Biochemist: The surface our nanobody covers, on a bacterial replication initiation protein, spans a helix, a neighboring strand and nearby loops.

The target is: SADSAPYVLDLKEKFYSFRLGELSRINGKYALIMLKLWESYRRGKEKHTTITGDLEEWESWFLGKDKRLPAGQFFQKVITRAIEELSDKMSVSFFVTTLKRGRKVVGYEITINDASKE

The starting nanobody is: QVQLQESGGGLVQAGGSLRLSCAASGNIDSFIAMGWYRQAPGKEREFVAAITRKGRLNYADSVKGRFTISRDNAKNTVYLQMNSLKPEDTAVYYCASSTPTYWGQGTQVTVSS

Backbone model:
């Protein structure tokens, strides 16, 4: 029935121990933040982790409560930088869907795909 | 918006080879990576292979050693060379860009036993 309570904590520990070599090479602050987001949303054996948020949420996660950038600058200087470092240094890949109202960027849906062995 | 068009799919016997192509309407170096994904009936879309604009290659374990991703920037084209094909490789194969993601229409690959 409903016997699921400790899975999130246990999975984080297994995730870290399994991929420790890859994690030691990550040094960019935005890549580290993206990695922490992945860890907090990741569920154990699932290979895909999807994180959705509006622009305010994404900017808060990476820049804190007071700093904001226009959507295009945030995408290029923060999101792109994080994803490129992770993609180059780890067996991962990314889907990035820009959420728009008309031509205005209002958020992102980012899926992190684990390409490592199960 | 960038358009991606796959080609090269088809029917092949187990053990055979196919080469998929993905032609892009724009500069593929503008994306962090280009990749291939596949979806078999009743299954979720799964990662197959990716190549970053800095040249790192990533493969799903199920295809490592059998499939090779490559690209030709002059032609704005990404390739997937698929060798030693198995019935389990049967799927619609999609080309995709990363960051932002655009998807191709897909090309069917069917591997008969």
């Amino acid at each position: 029935s409903a016997d699921s309570a400790p899975y999130v904590l246990d999975l984080k520990e297994k995730f870290y121990s399994f991929r420790l070599g890859e994690l030691s090479r990550i040094n960019g602050k935005y890549a580290l933040i993206m990695l922490k987001l992945w860890e907090s949303y990741r569920r154990g054996k699932e290979k895909h982790t999807t994180i959705t948020g509006d622009l305010e949420e994404w900017e808060s996660w990476f820049l804190g409560k007071d700093k904001r950038l226009p959507a295009g600058q945030f995408f290029q200087k923060v999101i792109t930088r994080a994803i490129e470092e992770l993609s180059d240094k780890m067996s991962v890949s990314f889907f990035v869907t820009t959420l728009k109202r008309g031509r205005k960027v209002v958020g992102y849906e980012i899926t992190i795909n684990d390409a490592s062995k199960e | 918006q960038v358009q991606l068009q796959e080609s090269g799919g088809g029917l092949v016997q187990a053990g055979g080879s196919l080469r998929l192509s993905c032609a892009a309407s724009g500069n593929i170096d503008s994306f962090i990576a280009m990749g291939w994904y596949r979806q078999a009936p009743g299954k979720e879309r799964e990662f197959v292979a990716a190549i970053t604009r800095k040249g790192r290659l990533n493969y799903a374990d199920s295809v490592k050693g059998r499939f090779t991703i490559s690209r030709d920037n002059a032609k704005n084209t990404v390739y997937l060379q698929m060798n030693s094909l198995k019935p389990e490789d049967t799927a619609v194969y999609y080309c995709a860009s990363s960051t932002p993601t655009y998807w191709g229409q897909g090309t069917q690959v069917t591997v008969s036993s």

How do they meet?

Structural biologist: Structures and outcomes here are all predicted rather than measured. Numbering is sequential along each chain. Nanobody CDR1 and CDR2 meet the target helix around E84 and D88, while CDR3 and the framework cover the strand around F95.

Biochemist: The opening round makes A33T, Y59G and S97T in the binder. Y59 grazes target A115, and the others have no steady contact. What happens?

Structural biologist: The combination is predicted to bind better and becomes the working design. T33 brushes target S87 and F95, T97 brushes F95, and G59 stays near A115. Binder Y37 switches its hydrogen bond from target S93 to N113. This round alone cannot apportion credit.

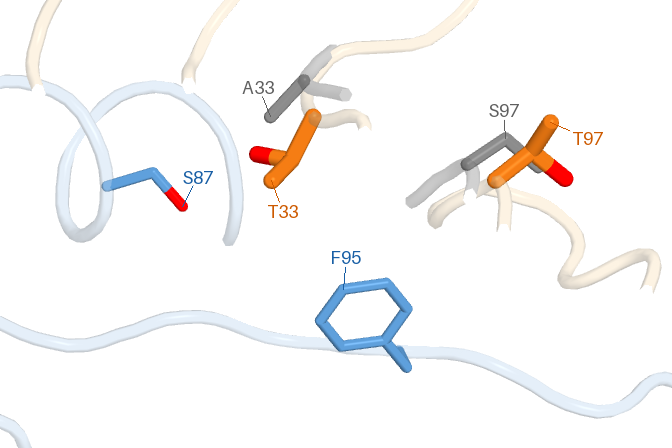
A33T and S97T near target S87 and F95, with old side chains gray, new ones orange and target residues blue. Throughout, dashed lines are the polar contacts of just the one model drawn; a bond that most other predictions lack is treated as absent in the text.

Biochemist: What about T33H, S98T and P100N? Besides T33's light contacts, S98 lies against target F95 and pairs backbones with V96, while P100 rests on F75.

Structural biologist: The modelled interaction gets much weaker. No reliable placement emerges, and the edits' effects cannot be separated.

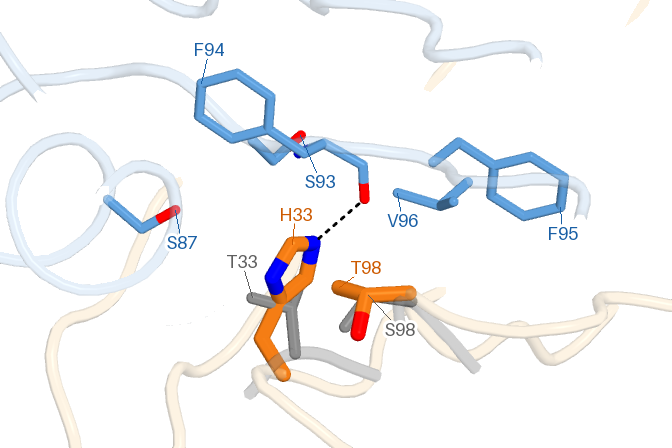
S98T and T33H near target S87, F95 and V96.

Biochemist: And D29S, at a CDR1 position without steady target contact?

Structural biologist: It is computed to be strongly unfavorable. Serine makes no steady contact either. Binder K64 loses a hydrogen bond to target A115 and binder R56 gains one to target D88, which hardly explains the drop.

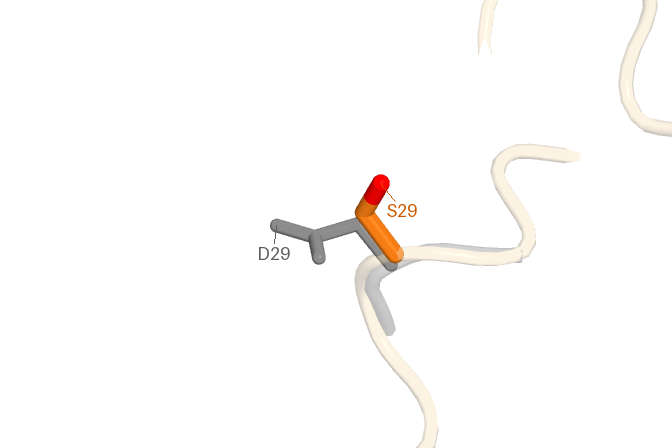
D29S, with no target residue close enough to draw.

Biochemist: How does S98Y fare, where serine meets target F95 and V96?

Structural biologist: It is predicted to bind far worse, with no dependable pose. The ring probably cannot fit where the backbones pair.

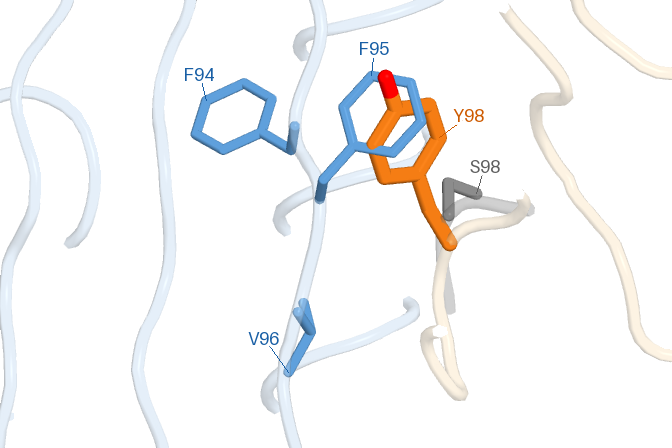
S98Y laid onto the earlier pose, beside target F94, F95 and V96.

Biochemist: Binder G35 just reaches target F95. What does G35Q do?

Structural biologist: The modelled interaction weakens sharply. Glutamine hydrogen-bonds to target S93 and the F94 backbone, but binder A96 and S98 lose their packing against F95. The new bonds apparently cannot repay that loss.

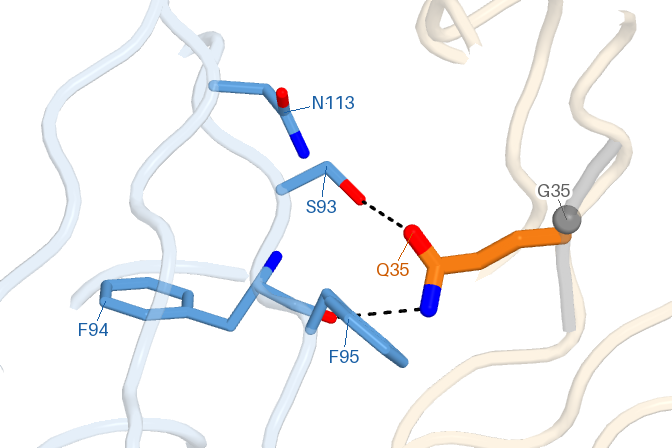
G35Q among target S93, F94, F95 and N113.

Biochemist: G59Y restores tyrosine in CDR2, where glycine skims target A115. Does it matter?

Structural biologist: Predicted binding is much worse, suggesting that glycine contributes to the earlier gain. Tyrosine also skims A115, so the contacts don't say why.

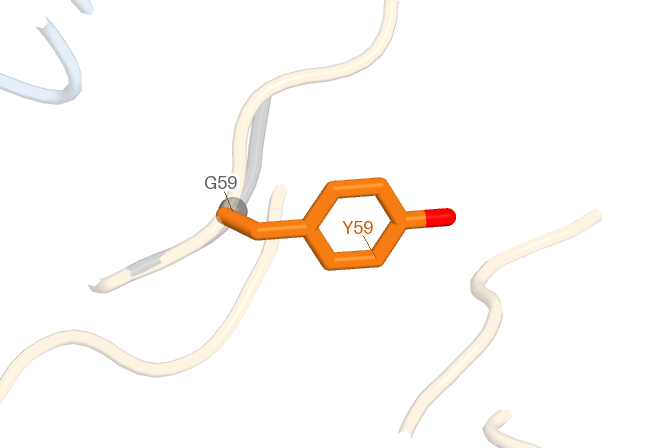
G59Y, with no target residue within drawing range.

Biochemist: Next come T52S, R53K and K54R in CDR2. T52 sits against target S87, while R53 and K54 form salt bridges with target E84 and D88.

Structural biologist: Together they are computed to be highly unfavorable. Both bridges vanish, although R54 still touches D88. S52 makes only glancing contacts, and binder I32 loses its hold on the helix. Preserving charge seems insufficient without the same geometry.

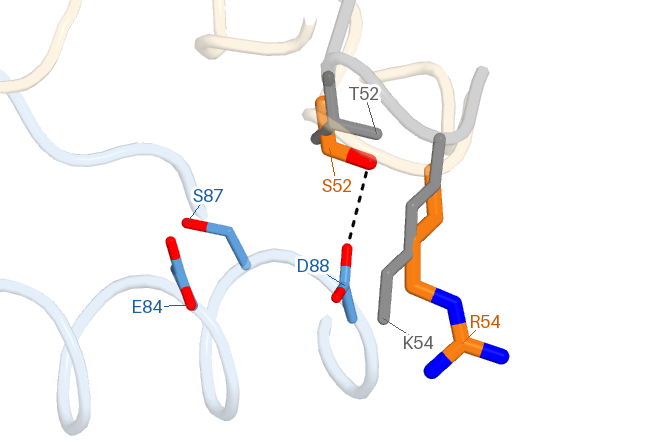
K54R and T52S beside target E84, S87 and D88.

Biochemist: What of T33S, G59Y and T97S, whose current residues lightly contact target S87, F95 and A115?

Structural biologist: That variant is predicted to bind much worse. Neither serine holds a contact, Y59 grazes A115, and binder Y37 and F47 let go of target N113. Contacts gained elsewhere apparently don't compensate, and G59Y alone might account for the drop.

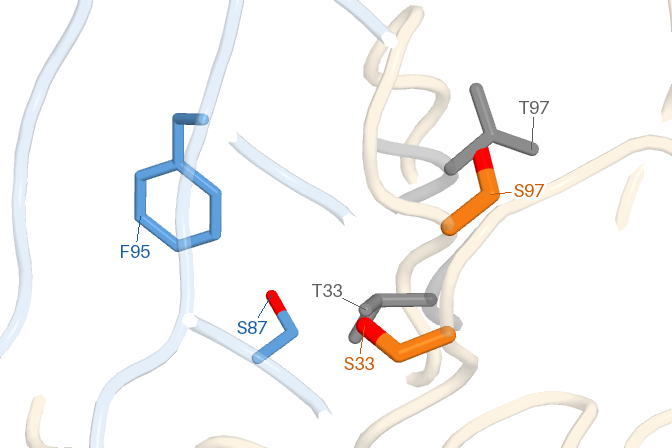
T33S and T97S near target S87 and F95.

Biochemist: And T101V in CDR3? The threonine hydrogen-bonds to the backbone of target V96 through both its backbone and its side chain.

Structural biologist: The modelled interaction gets stronger, and V101 joins the working design. Valine keeps the backbone bond and nestles against target F95 and V96, while binder R56 gains a bond to the target's D88 backbone. A methyl probably suits this hydrophobic patch better than a hydroxyl.

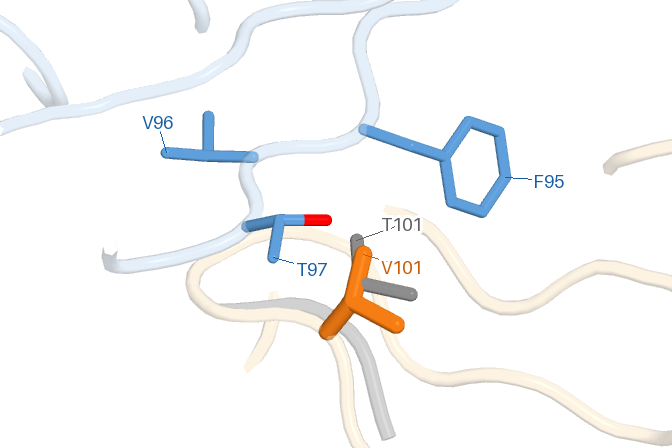
T101V against target F95, V96 and T97.

Biochemist: Next door, P100 leans on target F75. How about P100A?

Structural biologist: It is computed to be very unfavorable, leaving the placement uncertain. Proline may supply both a packing surface and a constraint on CDR3's shape.

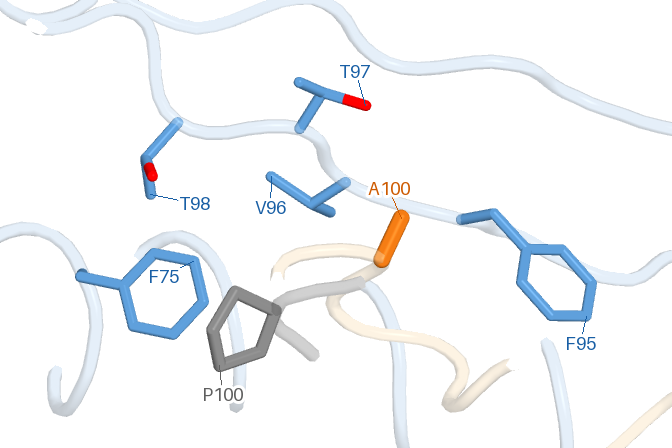
P100A laid onto the earlier pose, near target F75 and V96.

Biochemist: What about T97S alone, where threonine brushes target F95?

Structural biologist: Binding is predicted to be far worse, and no trustworthy pose remains. Threonine's branched side chain may brace CDR3, mattering more than its light contact suggests.

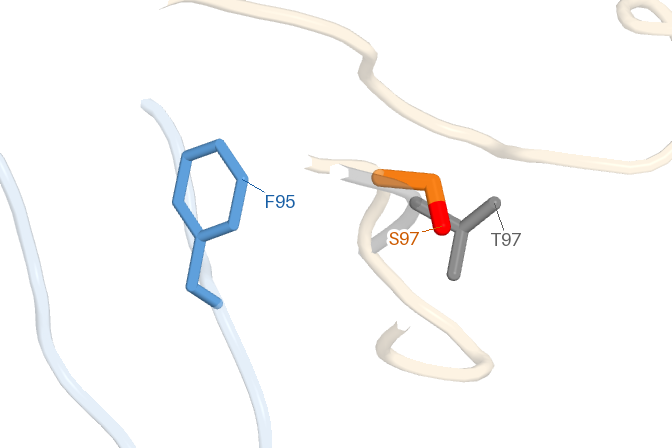
T97S beside target F95.

Biochemist: Now take I32M, R53M and S98F. I32 covers target T80, I83 and E84, R53 bridges to E84, and S98 adjoins F95 and V96.

Structural biologist: The modelled interaction gets far weaker, without a settled arrangement. Losing the charge or crowding the strand could each contribute.

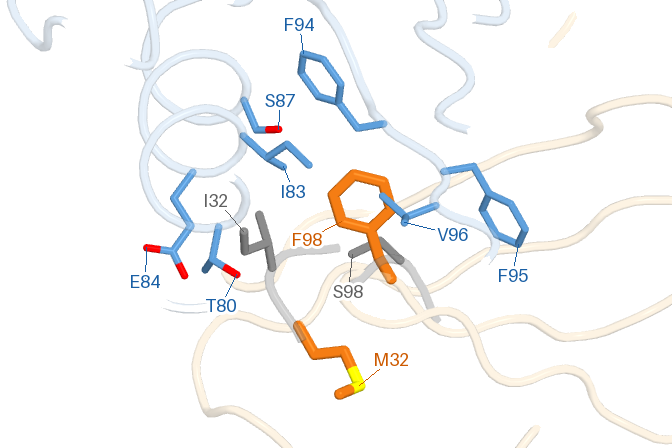
S98F and I32M near target I83, E84, F95 and V96.

Biochemist: And I32E, K54H and A96M? I32 lies on the target helix, K54 pairs with target D88, and A96 touches target F95.

Structural biologist: This set is computed to be strongly unfavorable and cannot be placed reliably. Glutamate near target E84 may be repelled, but that edit isn't isolated.

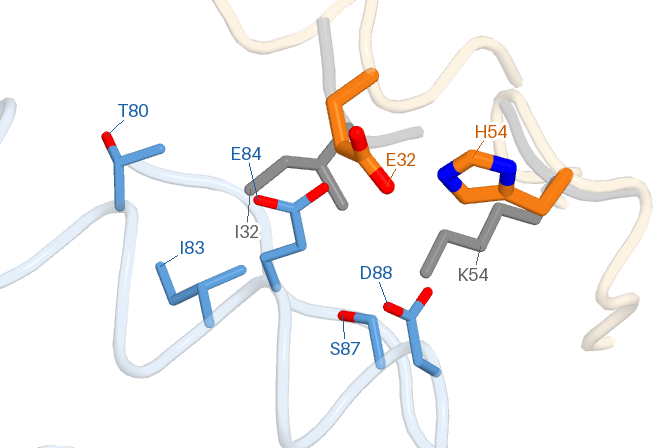
I32E and K54H laid onto the earlier pose, near target I83, E84 and D88.

Biochemist: G59Y returns, now alongside V101, with glycine still grazing target A115. What follows?

Structural biologist: Again it is predicted to bind much worse. Tyrosine has no steady contact here, so its cost may be indirect.

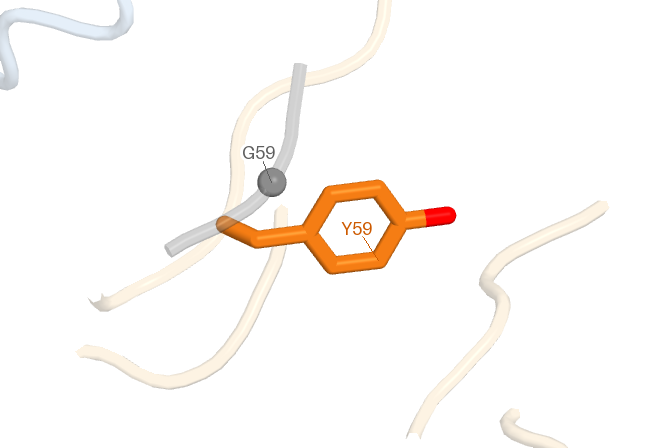
G59Y, with no target residue near enough to show.

Biochemist: And G59E, replacing that same glycine by target A115?

Structural biologist: The modelled interaction is about unchanged, so the working design keeps glycine. Glutamate grazes A115, binder F47 gains contact with target S93, and binder D61 bridges to target K47. Tyrosine's problem may therefore be its bulky ring.

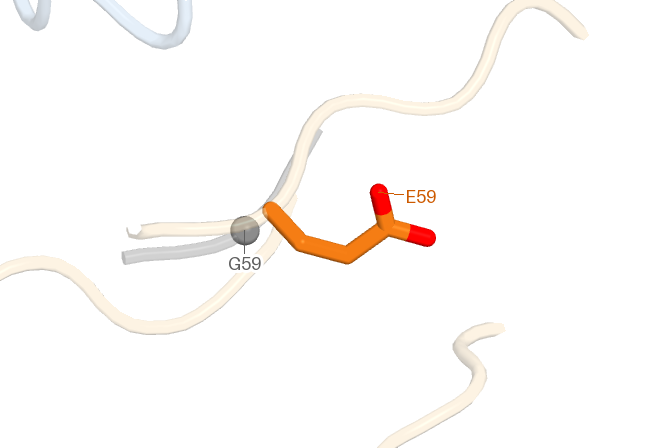
G59E, with no target residue in drawing range.

Biochemist: L57T changes a CDR2 residue with no steady target contact. What is the result?

Structural biologist: It is computed to be favorable and enters the working design. Threonine makes no steady contact either, and binder N58 loses its packing against target S91. The contacts leave this gain unexplained.

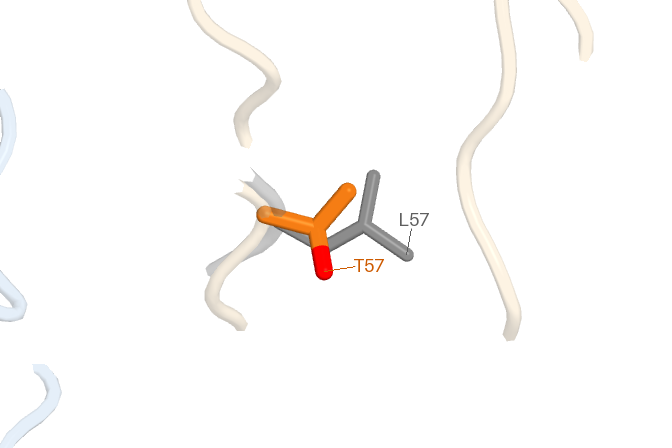
L57T, with no target residue close enough to show.

Biochemist: How about R56N, G59Y and V101W? R56 bridges to target E22 and hydrogen-bonds to D88, M90 and S91, though near the target's positive R25. G59 skims A115, and V101 meets F95 and V96.

Structural biologist: Predicted binding gets far worse. N56 reaches only target D88, and Y59 skims A115. W101 keeps the backbone pairing and touches target F95, T97 and T111, while binder P100 leaves target F75. Losing arginine's network plausibly hurts, but G59Y confounds that reading.

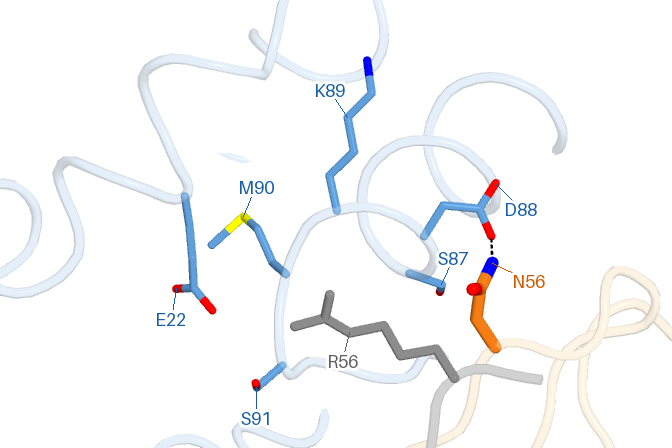
R56N among target E22, D88, M90 and S91.

Biochemist: What about R56S, N58V and P100V? R56 holds that network, N58 contacts target A115, and P100 meets target F75.

Structural biologist: The modelled interaction is much weaker, with no credible pose. Disturbing CDR2 and CDR3 together may remove anchors on both helix and strand.

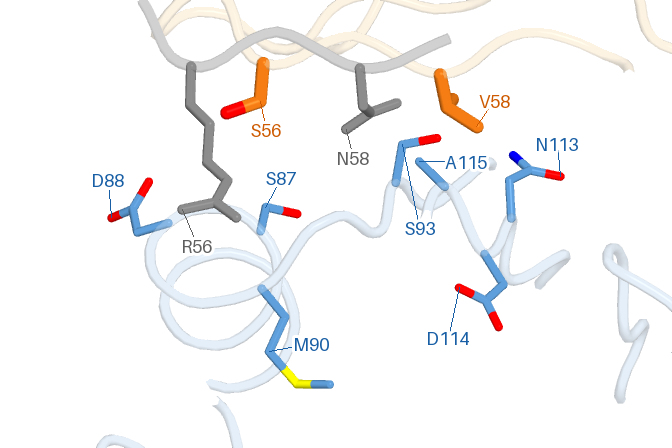
R56S and N58V near target D88, M90 and A115.

Biochemist: And P100G, replacing the ring that lies against target F75?

Structural biologist: It is computed to be highly unfavorable, and the docking is uncertain. As with alanine, lost packing and added flexibility are plausible causes.

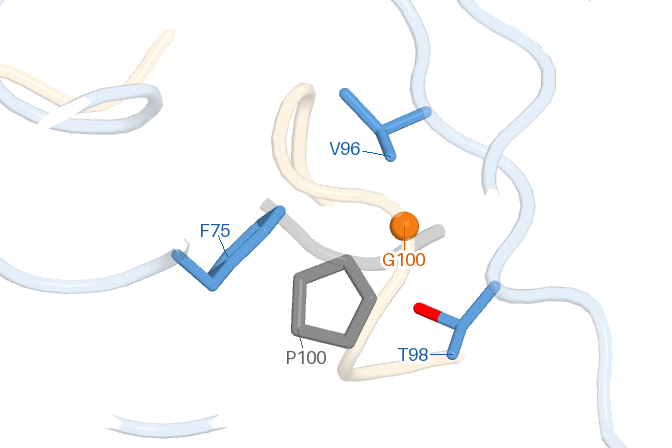
P100G near target F75, V96 and T98.

Biochemist: Which design comes out best overall?

Structural biologist: The one carrying A33T, L57T, Y59G, S97T and T101V. It is predicted to bind far better than the start, with a confidently modelled interface.

Its sequence is: QVQLQESGGGLVQAGGSLRLSCAASGNIDSFITMGWYRQAPGKEREFVAAITRKGRTNGADSVKGRFTISRDNAKNTVYLQMNSLKPEDTAVYYCATSTPVYWGQGTQVTVSS

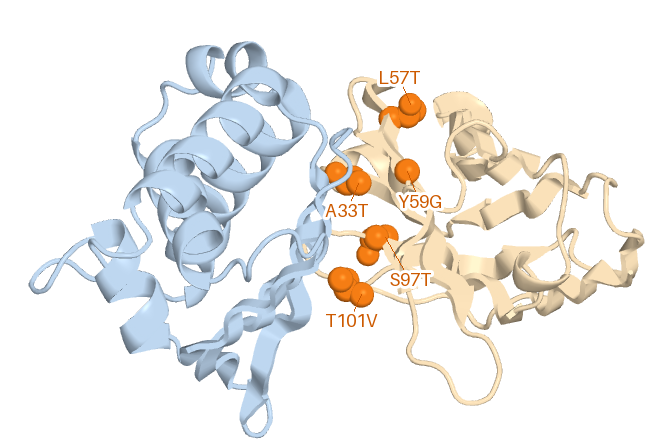
The final complex, target pale blue and binder pale orange, with side chains that differ from the start as orange spheres.

Biochemist: So what does this target want from a binder?

Structural biologist: Along the strand, the predictions favor backbone pairing from binder S98 and V101 to target V96, with compact A96, T97 and hydrophobic V101 around target F95, and proline at 100 against target F75. The framework aromatics Y37 and F47 cover target F95 and N113.

Around the helix, they favor hydrophobic I32, T52 against target S87, and positive R53, K54 and R56 reaching target E84, D88 and E22 respectively, though that evidence comes from combined edits. Binder position 57 prefers threonine to leucine, and 59 accepts glycine or glutamate.

They disfavor tyrosine at binder positions 59 and 98, glutamine at 35, serine at 29 or 97, and replacing P100. Even a residue with little target contact can matter greatly to predicted binding.